# Nanobody mutations against an Arenibacter peptide methionine sulfoxide reductase

Target sequence, which may be one domain of the enzyme: MEAFLKKLQLLPVGYTRVIFNHKVYGLTRSNFNKGKSFKVYAQELGGNNFISFNYYTIHGKGALKPCEMPLQKVTYFIENIIIQGTVL

Starting nanobody, numbered sequentially along the chain: QVQLQESGGGLVQAGGSLRLSCAASGRTSSILMTGWFRQAPGKEREFVAAIFKIFGTTNYADSVKGRFTISRDNAKNTVYLQMNSLKPEDTAVYYCAAAVEISRNRYKDYWGQGTQVTVSS

Computed backbone of the complex, before any changes:
């Protein structure tokens, strides 16, 4: 819950730039289920890496569901991004 | 430097379709992401759709998913937004924007002037 969720809550809906491991990513966050759930997709600008996951609220409890990638890849990314703002 | 020119906006009846175009000029090979954003009167600008250069991956706001399609014609340096099943709630000024690499690991955003879309009931 701790670091991951706190960082995740800082991501605005829409498009945001983030830095991870000295690379810039274009990150999108889309809400659904009346704002109770959301999808995050991040693409390394100029490279091949990406992050994709859903976050659901089920019976008031959150569930992180990576999209065909390891849970650790998603959590490590989110916990270590630097958010550059929502200039777009 | 990149310049973006939107076109294709207009007045359409609910249920109708429009296709917006975003023609890019200048250092177009440095564009890494192109997106559409919209702003309705009295509201903040919101994300609509994006297409990334590397894999051509597309992402959509939930409110338009299934109705809108973003695509790219690399030969024409143009990104399109096909808008189907339009609703009055889609009424807004639509802006094209691009994230451009200006130097190694440095990026700048460029914006078009916007095109008005009005959906009548």
């Amino acid at each position: 819950m701790e670091a991951f969720l706190k960082k995740l809550q800082l991501l605005p809906v829409g498009y945001t730039r983030v830095i991870f491991n000295h690379k810039v990513y274009g990150l999108t966050r889309s809400n659904f289920n009346k704002g109770k759930s959301f999808k995050v997709y991040a693409q390394e600008l100029g490279g091949n890496n990406f992050i994709s996951f859903n976050y659901y609220t089920i019976h008031g409890k959150g569930a992180l569901k990576p999209c065909e990638m390891p849970l650790q890849k998603v959590t490590y990314f989110i916990e270590n991004i630097i958010i550059q703002g929502t200039v777009l | 430097q990149v310049q973006l020119q939107e076109s294709g906006g207009g007045l359409v009846q609910a249920g109708g379709s429009l296709r917006l175009s975003c023609a890019a000029s200048g250092r177009t090979s440095s564009i890494l992401m192109t997106g559409w954003f919209r702003q309705a009167p009295g509201k903040e600008r919101e994300f609509v759709a994006a297409i990334f250069k590397i894999f051509g991956t597309t992402n959509y706001a939930d409110s338009v998913k299934g109705r809108f399609t973003i695509s790219r014609d690399n030969a024409k340096n143009t990104v399109y937004l096909q808008m189907n099943s339009l609703k009055p709630e889609d009424t807004a000024v639509y802006y094209c924007a691009a994230a451009v690499e200006i130097s190694r690991n440095r990026y700048k955003d460029y914006w078009g002037q916007g095109t008005q879309v009005t959906v009548s009931s």

All structures and binding outcomes here are computed predictions, not measurements.

## CDR3 and CDR2

What does the nanobody mutation Asp109→Pro do in the first round? The modelled interaction gets much weaker. Asp109, in CDR3, forms a salt bridge with target Arg17 and rests against target Leu88, whereas the proline variant has no reliable placement. Proline removes the charge and constrains the backbone, and either could matter. The starting sequence remains the working design.

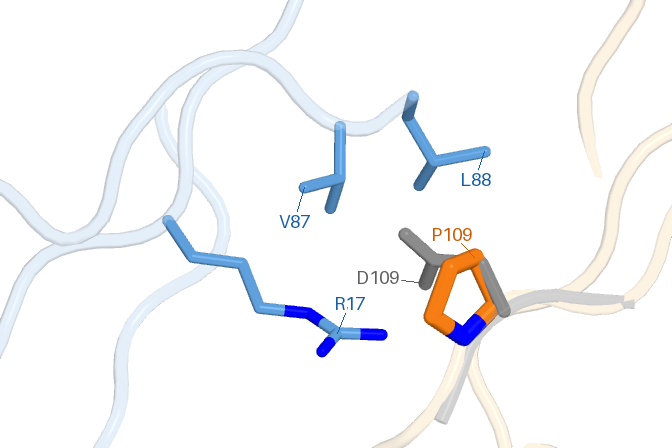
Asp109→Pro near target Arg17, Val87 and Leu88, with the old side chain gray, the new one orange and target residues blue. Each close-up shows one of several predicted models, with close polar atoms joined by dashes; the text goes by what most predictions agree on, which may be fewer bonds.

How do Ile54→Val in CDR2 and Tyr107→Phe in CDR3 fare together? They strengthen the modelled interaction and enter the working design. Val54 settles against target Asn48, which isoleucine only grazed. Phe107 keeps target Val24 and Leu45 and adds Gly46, but loses a hydrogen bond to the target involving the backbone, at Arg17. Nanobody Phe52 also leaves target Tyr15. Better nonpolar packing may explain the gain, though neither mutation can claim it alone.

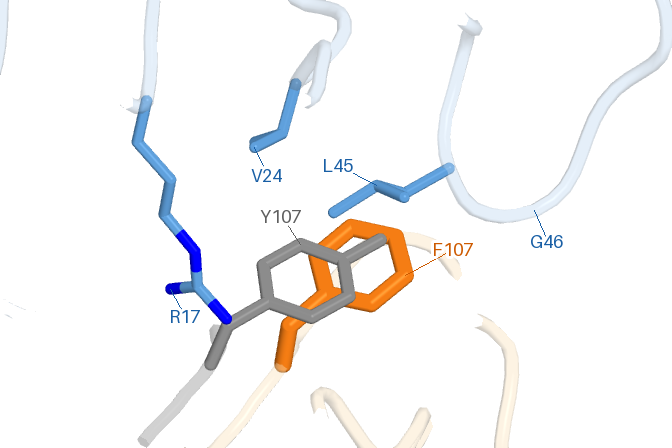
Tyr107→Phe with target Arg17, Val24, Leu45 and Gly46.

What follows from Ala98→Met and Asp109→Asn, both in CDR3? The modelled interaction weakens sharply, leaving no dependable binding arrangement. Asparagine resembles aspartate in shape but cannot form the salt bridge to target Arg17. Methionine also adds bulk where alanine just reached target Leu88, so the cause remains ambiguous.

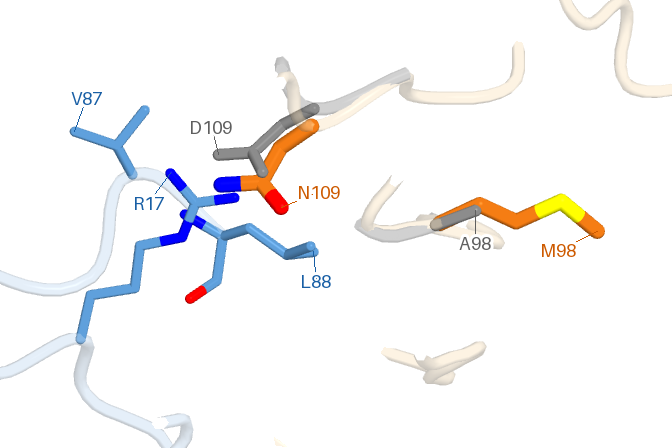
Asp109→Asn and Ala98→Met with target Arg17, Val87 and Leu88.

Does Asn105→Gly in CDR3 make a difference? The modelled interaction stays about the same, and the working design keeps asparagine. Asn105 hydrogen-bonds to the backbone of target His22, while glycine makes no lasting contact. That bond apparently contributes little.

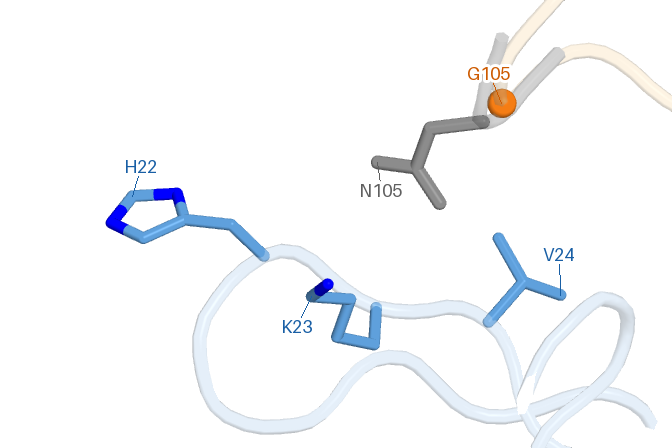
Asn105→Gly with target His22, Lys23 and Val24.

What about Ala99→Leu, also in CDR3? This mutation makes the modelled interaction far weaker. Alanine lightly brushes target Arg17, Leu45 and Leu88, and with leucine the complex cannot be placed with confidence. A branched hydrocarbon may fit poorly beside the charged arginine, despite the target leucines nearby.

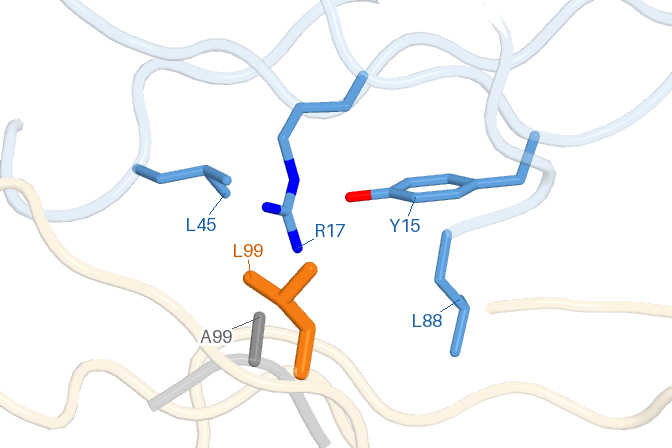
Ala99→Leu with target Tyr15, Arg17, Leu45 and Leu88.

How does the design respond to Phe55→His in CDR2 with Phe107→Arg? Its modelled interaction becomes much weaker, with no trustworthy pose. Phe55 lay against target Gln43, Asn48 and Phe50, and Phe107 covered target Val24, Leu45 and Gly46. A positive charge plausibly suits that second, nonpolar patch poorly, but the histidine may share responsibility.

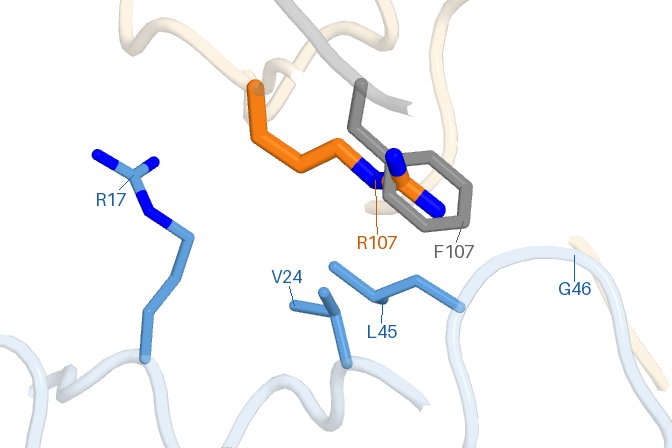
Phe107→Arg with target Arg17, Val24, Leu45 and Gly46.

What happens with Phe52→Pro in CDR2 and Asp109→Ile? The modelled interaction weakens greatly, and the nanobody docks differently. Phe52 spanned target Gly26, Tyr41, Gln43 and Leu45, whereas proline meets target His22. Ile109 touches target Arg17 and Gln84 without a salt bridge. Losing both a broad aromatic contact and a charge pair probably undermines the original arrangement.

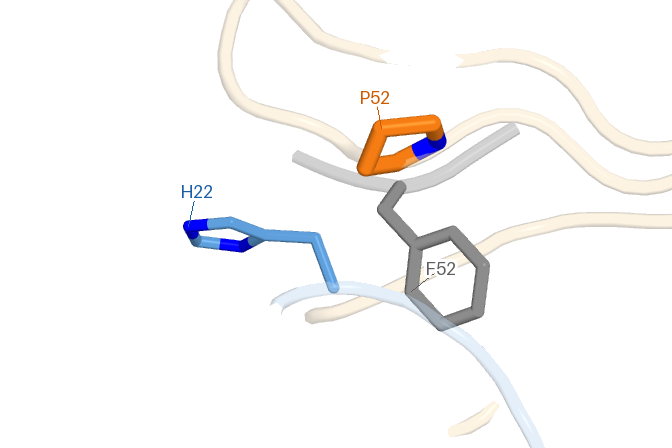
Phe52→Pro with target His22.

## The loops around target Leu45 and Tyr41

What is the effect of Leu32→Ala in CDR1? The modelled interaction gets stronger, and Ala32 joins the working design. Both side chains touch target Leu45, so the contacts do not explain the gain. The smaller residue may simply fit more easily.

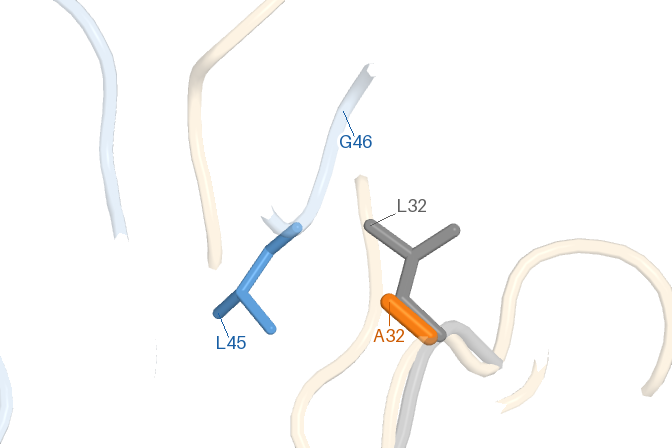
Leu32→Ala with target Leu45 and Gly46.

Where does a round combining Phe107→Tyr and Asp109→Glu lead? It gives a weaker modelled interaction. Tyr107 keeps target Val24 and Leu45 but loses Gly46, while Glu109 preserves the salt bridge to target Arg17. Elsewhere, nanobody Phe47 leaves target Tyr15, Val54 leaves target Asn48, and Asn59 loses its hydrogen bond to target Thr28. The added hydroxyl or the longer acid may shift the fit.

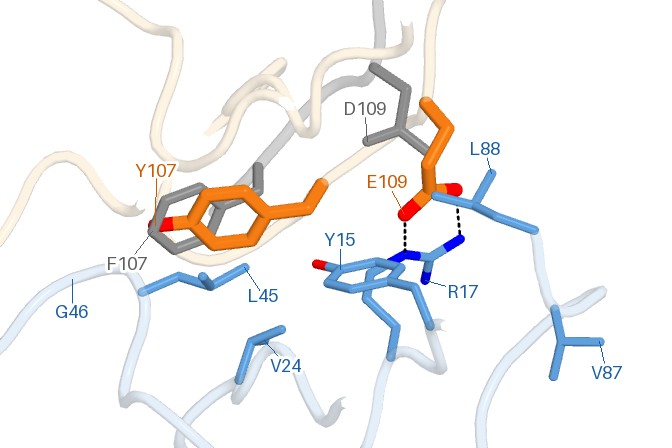
Phe107→Tyr and Asp109→Glu with target Arg17, Val24, Leu45, Gly46 and Leu88.

How do Phe52→Tyr and Phe107→Leu compare with the working design? The modelled interaction is essentially unchanged, and neither is kept. Tyr52 gains a hydrogen bond to the backbone of target Gly26 but loses target Tyr15. Leu107 still covers target Val24 and Leu45, though not Gly46. Gains and losses may cancel, and position 107 seems not to require a ring.

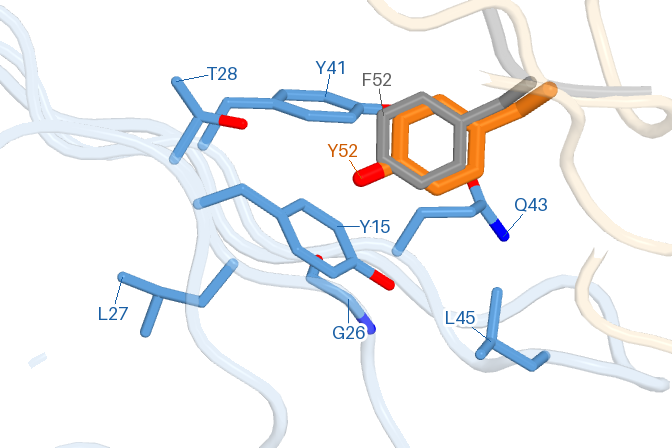
Phe52→Tyr with target Tyr15, Gly26, Tyr41, Gln43 and Leu45.

What comes of Val54→Gly and Thr57→Val, both in CDR2? Together they weaken the modelled interaction. Glycine gives up the contact with target Asn48. Val57 still lies against target Tyr41 but lacks the hydroxyl that hydrogen-bonded to it. Either loss could account for the decline.

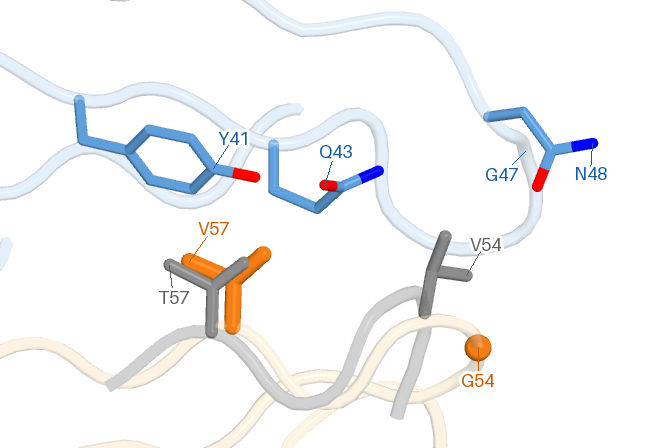
Thr57→Val and Val54→Gly with target Tyr41, Gln43, Gly47 and Asn48.

Does Phe55→Leu alter the picture? The modelled interaction holds roughly level, so phenylalanine stays. Leucine keeps target Asn48 and Phe50 and also reaches Gln43. Nanobody Val54 gains target Gly46 and Gly47, while Phe52 leaves target Tyr41 and Asn59 loses its bond to target Thr28. An aromatic ring appears dispensable at position 55.

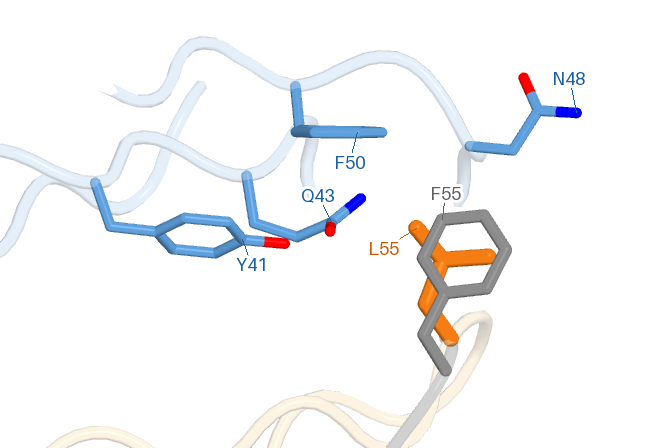
Phe55→Leu with target Tyr41, Gln43, Asn48 and Phe50.

## Around target Arg17 and the neighbouring strands

What do Asn105→Asp and Asp109→Phe do as a pair? The modelled interaction becomes far weaker, and no convincing complex emerges. Asn105 contacted target His22 and Lys23, and Asp109 paired with target Arg17. Since position 105 tolerated glycine, the lost salt bridge is the likelier cause, although the new charge at 105 is not tested alone.

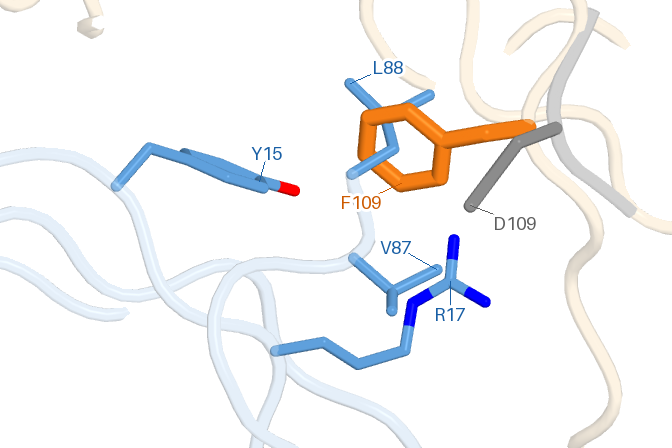
Asp109→Phe with target Tyr15, Arg17, Val87 and Leu88.

What results from Phe55→Asn with Ala99→Asp? The modelled interaction grows stronger, and both mutations pass into the working design. Asn55 trades contact with target Asn48 and Phe50 for hydrogen bonds to target Tyr41 and Gln43. Asp99 forms a salt bridge with target Arg17 and a hydrogen bond to target Tyr15. These gains seem to outweigh losses elsewhere, including nanobody Thr57's bond to target Tyr41. Aspartate is close to leucine in size, which suggests that polarity matters at 99, but the two mutations share the credit.

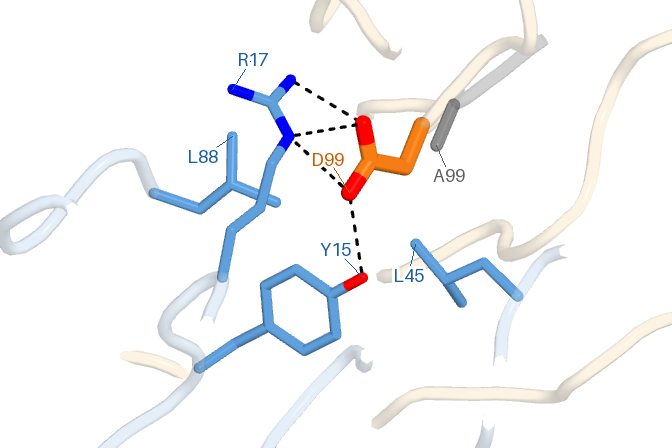
Ala99→Asp with target Tyr15, Arg17, Leu45 and Leu88.

How does Asn105→Gly behave in this new setting? Once more the modelled interaction hardly moves, and asparagine is retained. Asn105 now hydrogen-bonds to the backbone of target His22 and Val24, whereas glycine only skims Val24. A visible hydrogen bond need not add much, perhaps because water can satisfy the same groups.

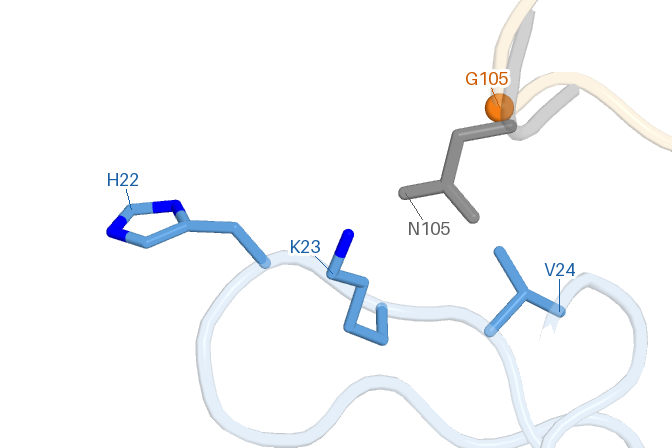
Asn105→Gly with target His22, Lys23 and Val24.

What does Asn59→Tyr in CDR2 bring? The modelled interaction gets weaker. Tyrosine keeps target Thr28 and Tyr41 and extends to Lys39, but in the nanobody framework, Phe47 loses target Thr28 and Asp62 loses target Phe32. The larger ring may gain its contact by displacing its neighbours.

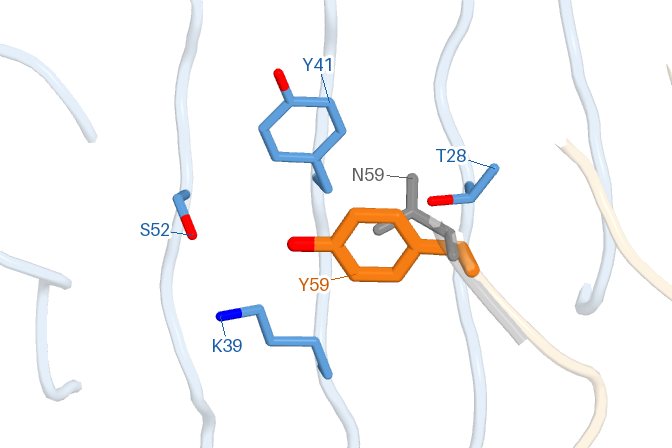
Asn59→Tyr with target Thr28, Lys39 and Tyr41.

How does the round with Asn55→Val and Asp109→Glu turn out? It weakens the modelled interaction. Valine touches target Gln43 but cannot reproduce asparagine's hydrogen bonds to Gln43 and target Tyr41. Glu109 keeps the salt bridge to target Arg17 and adds target Val87. The missing bonds may be responsible, though glutamate has now featured in two declining pairs.

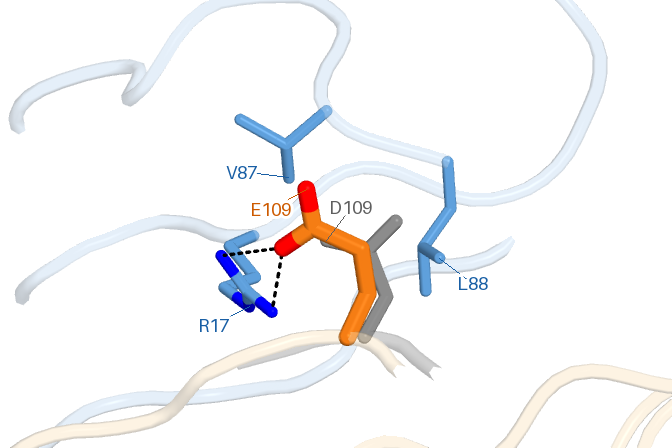
Asp109→Glu with target Arg17, Val87 and Leu88.

What is the consequence of Ala32→Pro and Asp99→Arg? The modelled interaction is much weaker, and the nanobody's position becomes uncertain. Arginine replaces the acid that engaged target Tyr15 and Arg17, so repulsion from Arg17 is plausible. Proline could also distort CDR1 where alanine met target Leu45.

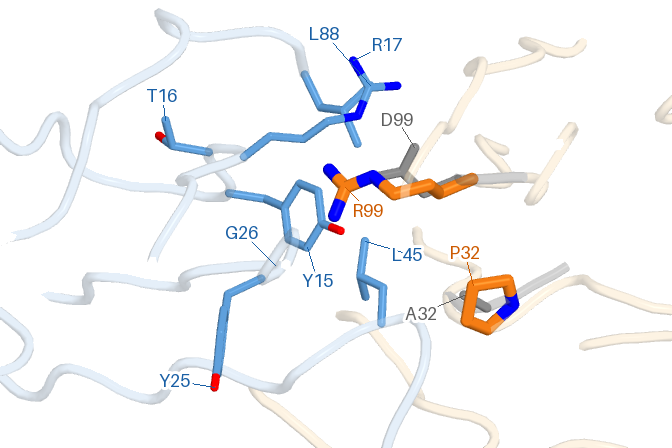
Asp99→Arg and Ala32→Pro with target Tyr15, Arg17 and Leu45.

What does Lys108→Val in CDR3 change? The modelled interaction weakens, and lysine stays. Lys108 only grazes target Arg17, whereas valine lies against target Tyr15 and Val87. Meanwhile, nanobody Phe107 loses target Val24, Phe37 moves from target Leu88 to Val87, and Asp62 leaves target Phe32. The new contacts seem to come at the expense of established ones.

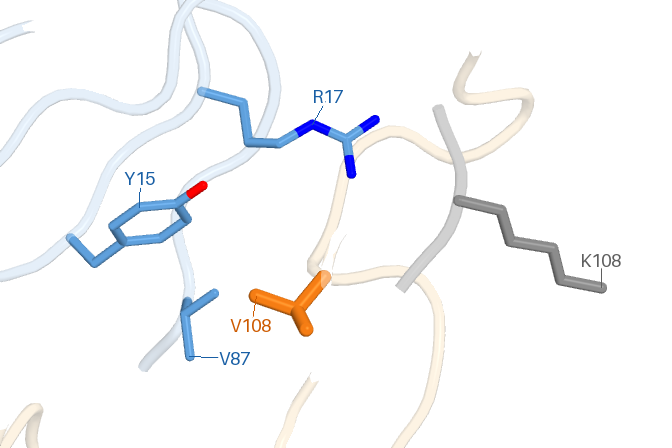
Lys108→Val with target Tyr15, Arg17 and Val87.

## What this target wants from a binder

The best design overall carries Leu32→Ala, Ile54→Val, Phe55→Asn, Ala99→Asp and Tyr107→Phe. Its modelled interaction is far stronger than the starting nanobody's, and its interface is predicted with confidence.

Final sequence: QVQLQESGGGLVQAGGSLRLSCAASGRTSSIAMTGWFRQAPGKEREFVAAIFKVNGTTNYADSVKGRFTISRDNAKNTVYLQMNSLKPEDTAVYYCAADVEISRNRFKDYWGQGTQVTVSS

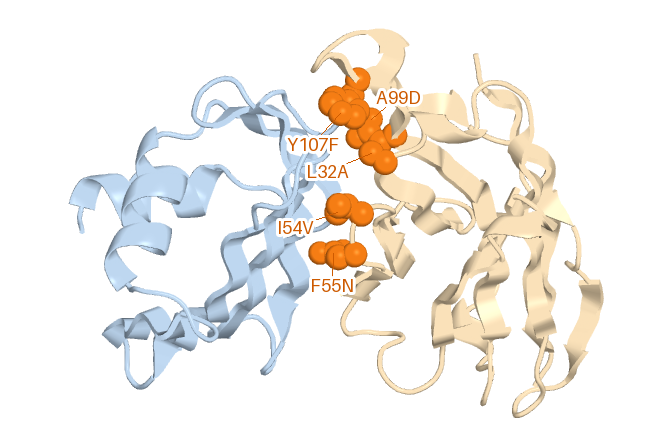
The final complex, with the target pale blue, the nanobody pale orange and side chains that differ from the start as orange spheres.

The predictions favor short acids at nanobody positions 99 and 109, both paired with target Arg17. They favor a nonpolar residue at 107 over target Val24 and Leu45, and a small one at 32 beside that same leucine. In CDR2, they favor an aromatic ring at 52 across target Gly26, Tyr41, Gln43 and Leu45, valine at 54, and asparagine at 55 to hydrogen-bond with target Tyr41 and Gln43. Several of these preferences rest on paired mutations.

Framework residues Phe37, Phe47 and Trp111 together cover target Tyr15, Thr28 and Leu88, although none is varied here. Position 105 tolerates losing its side chain.

The predictions disfavor leucine at 99, tyrosine at 59 and valine at 108. Designs with arginine at 99 or 107, or proline at 32 or 52, also fare poorly, always alongside another mutation. The most consistent warning concerns Asp109: every variant without an acid there has a much weaker modelled interaction.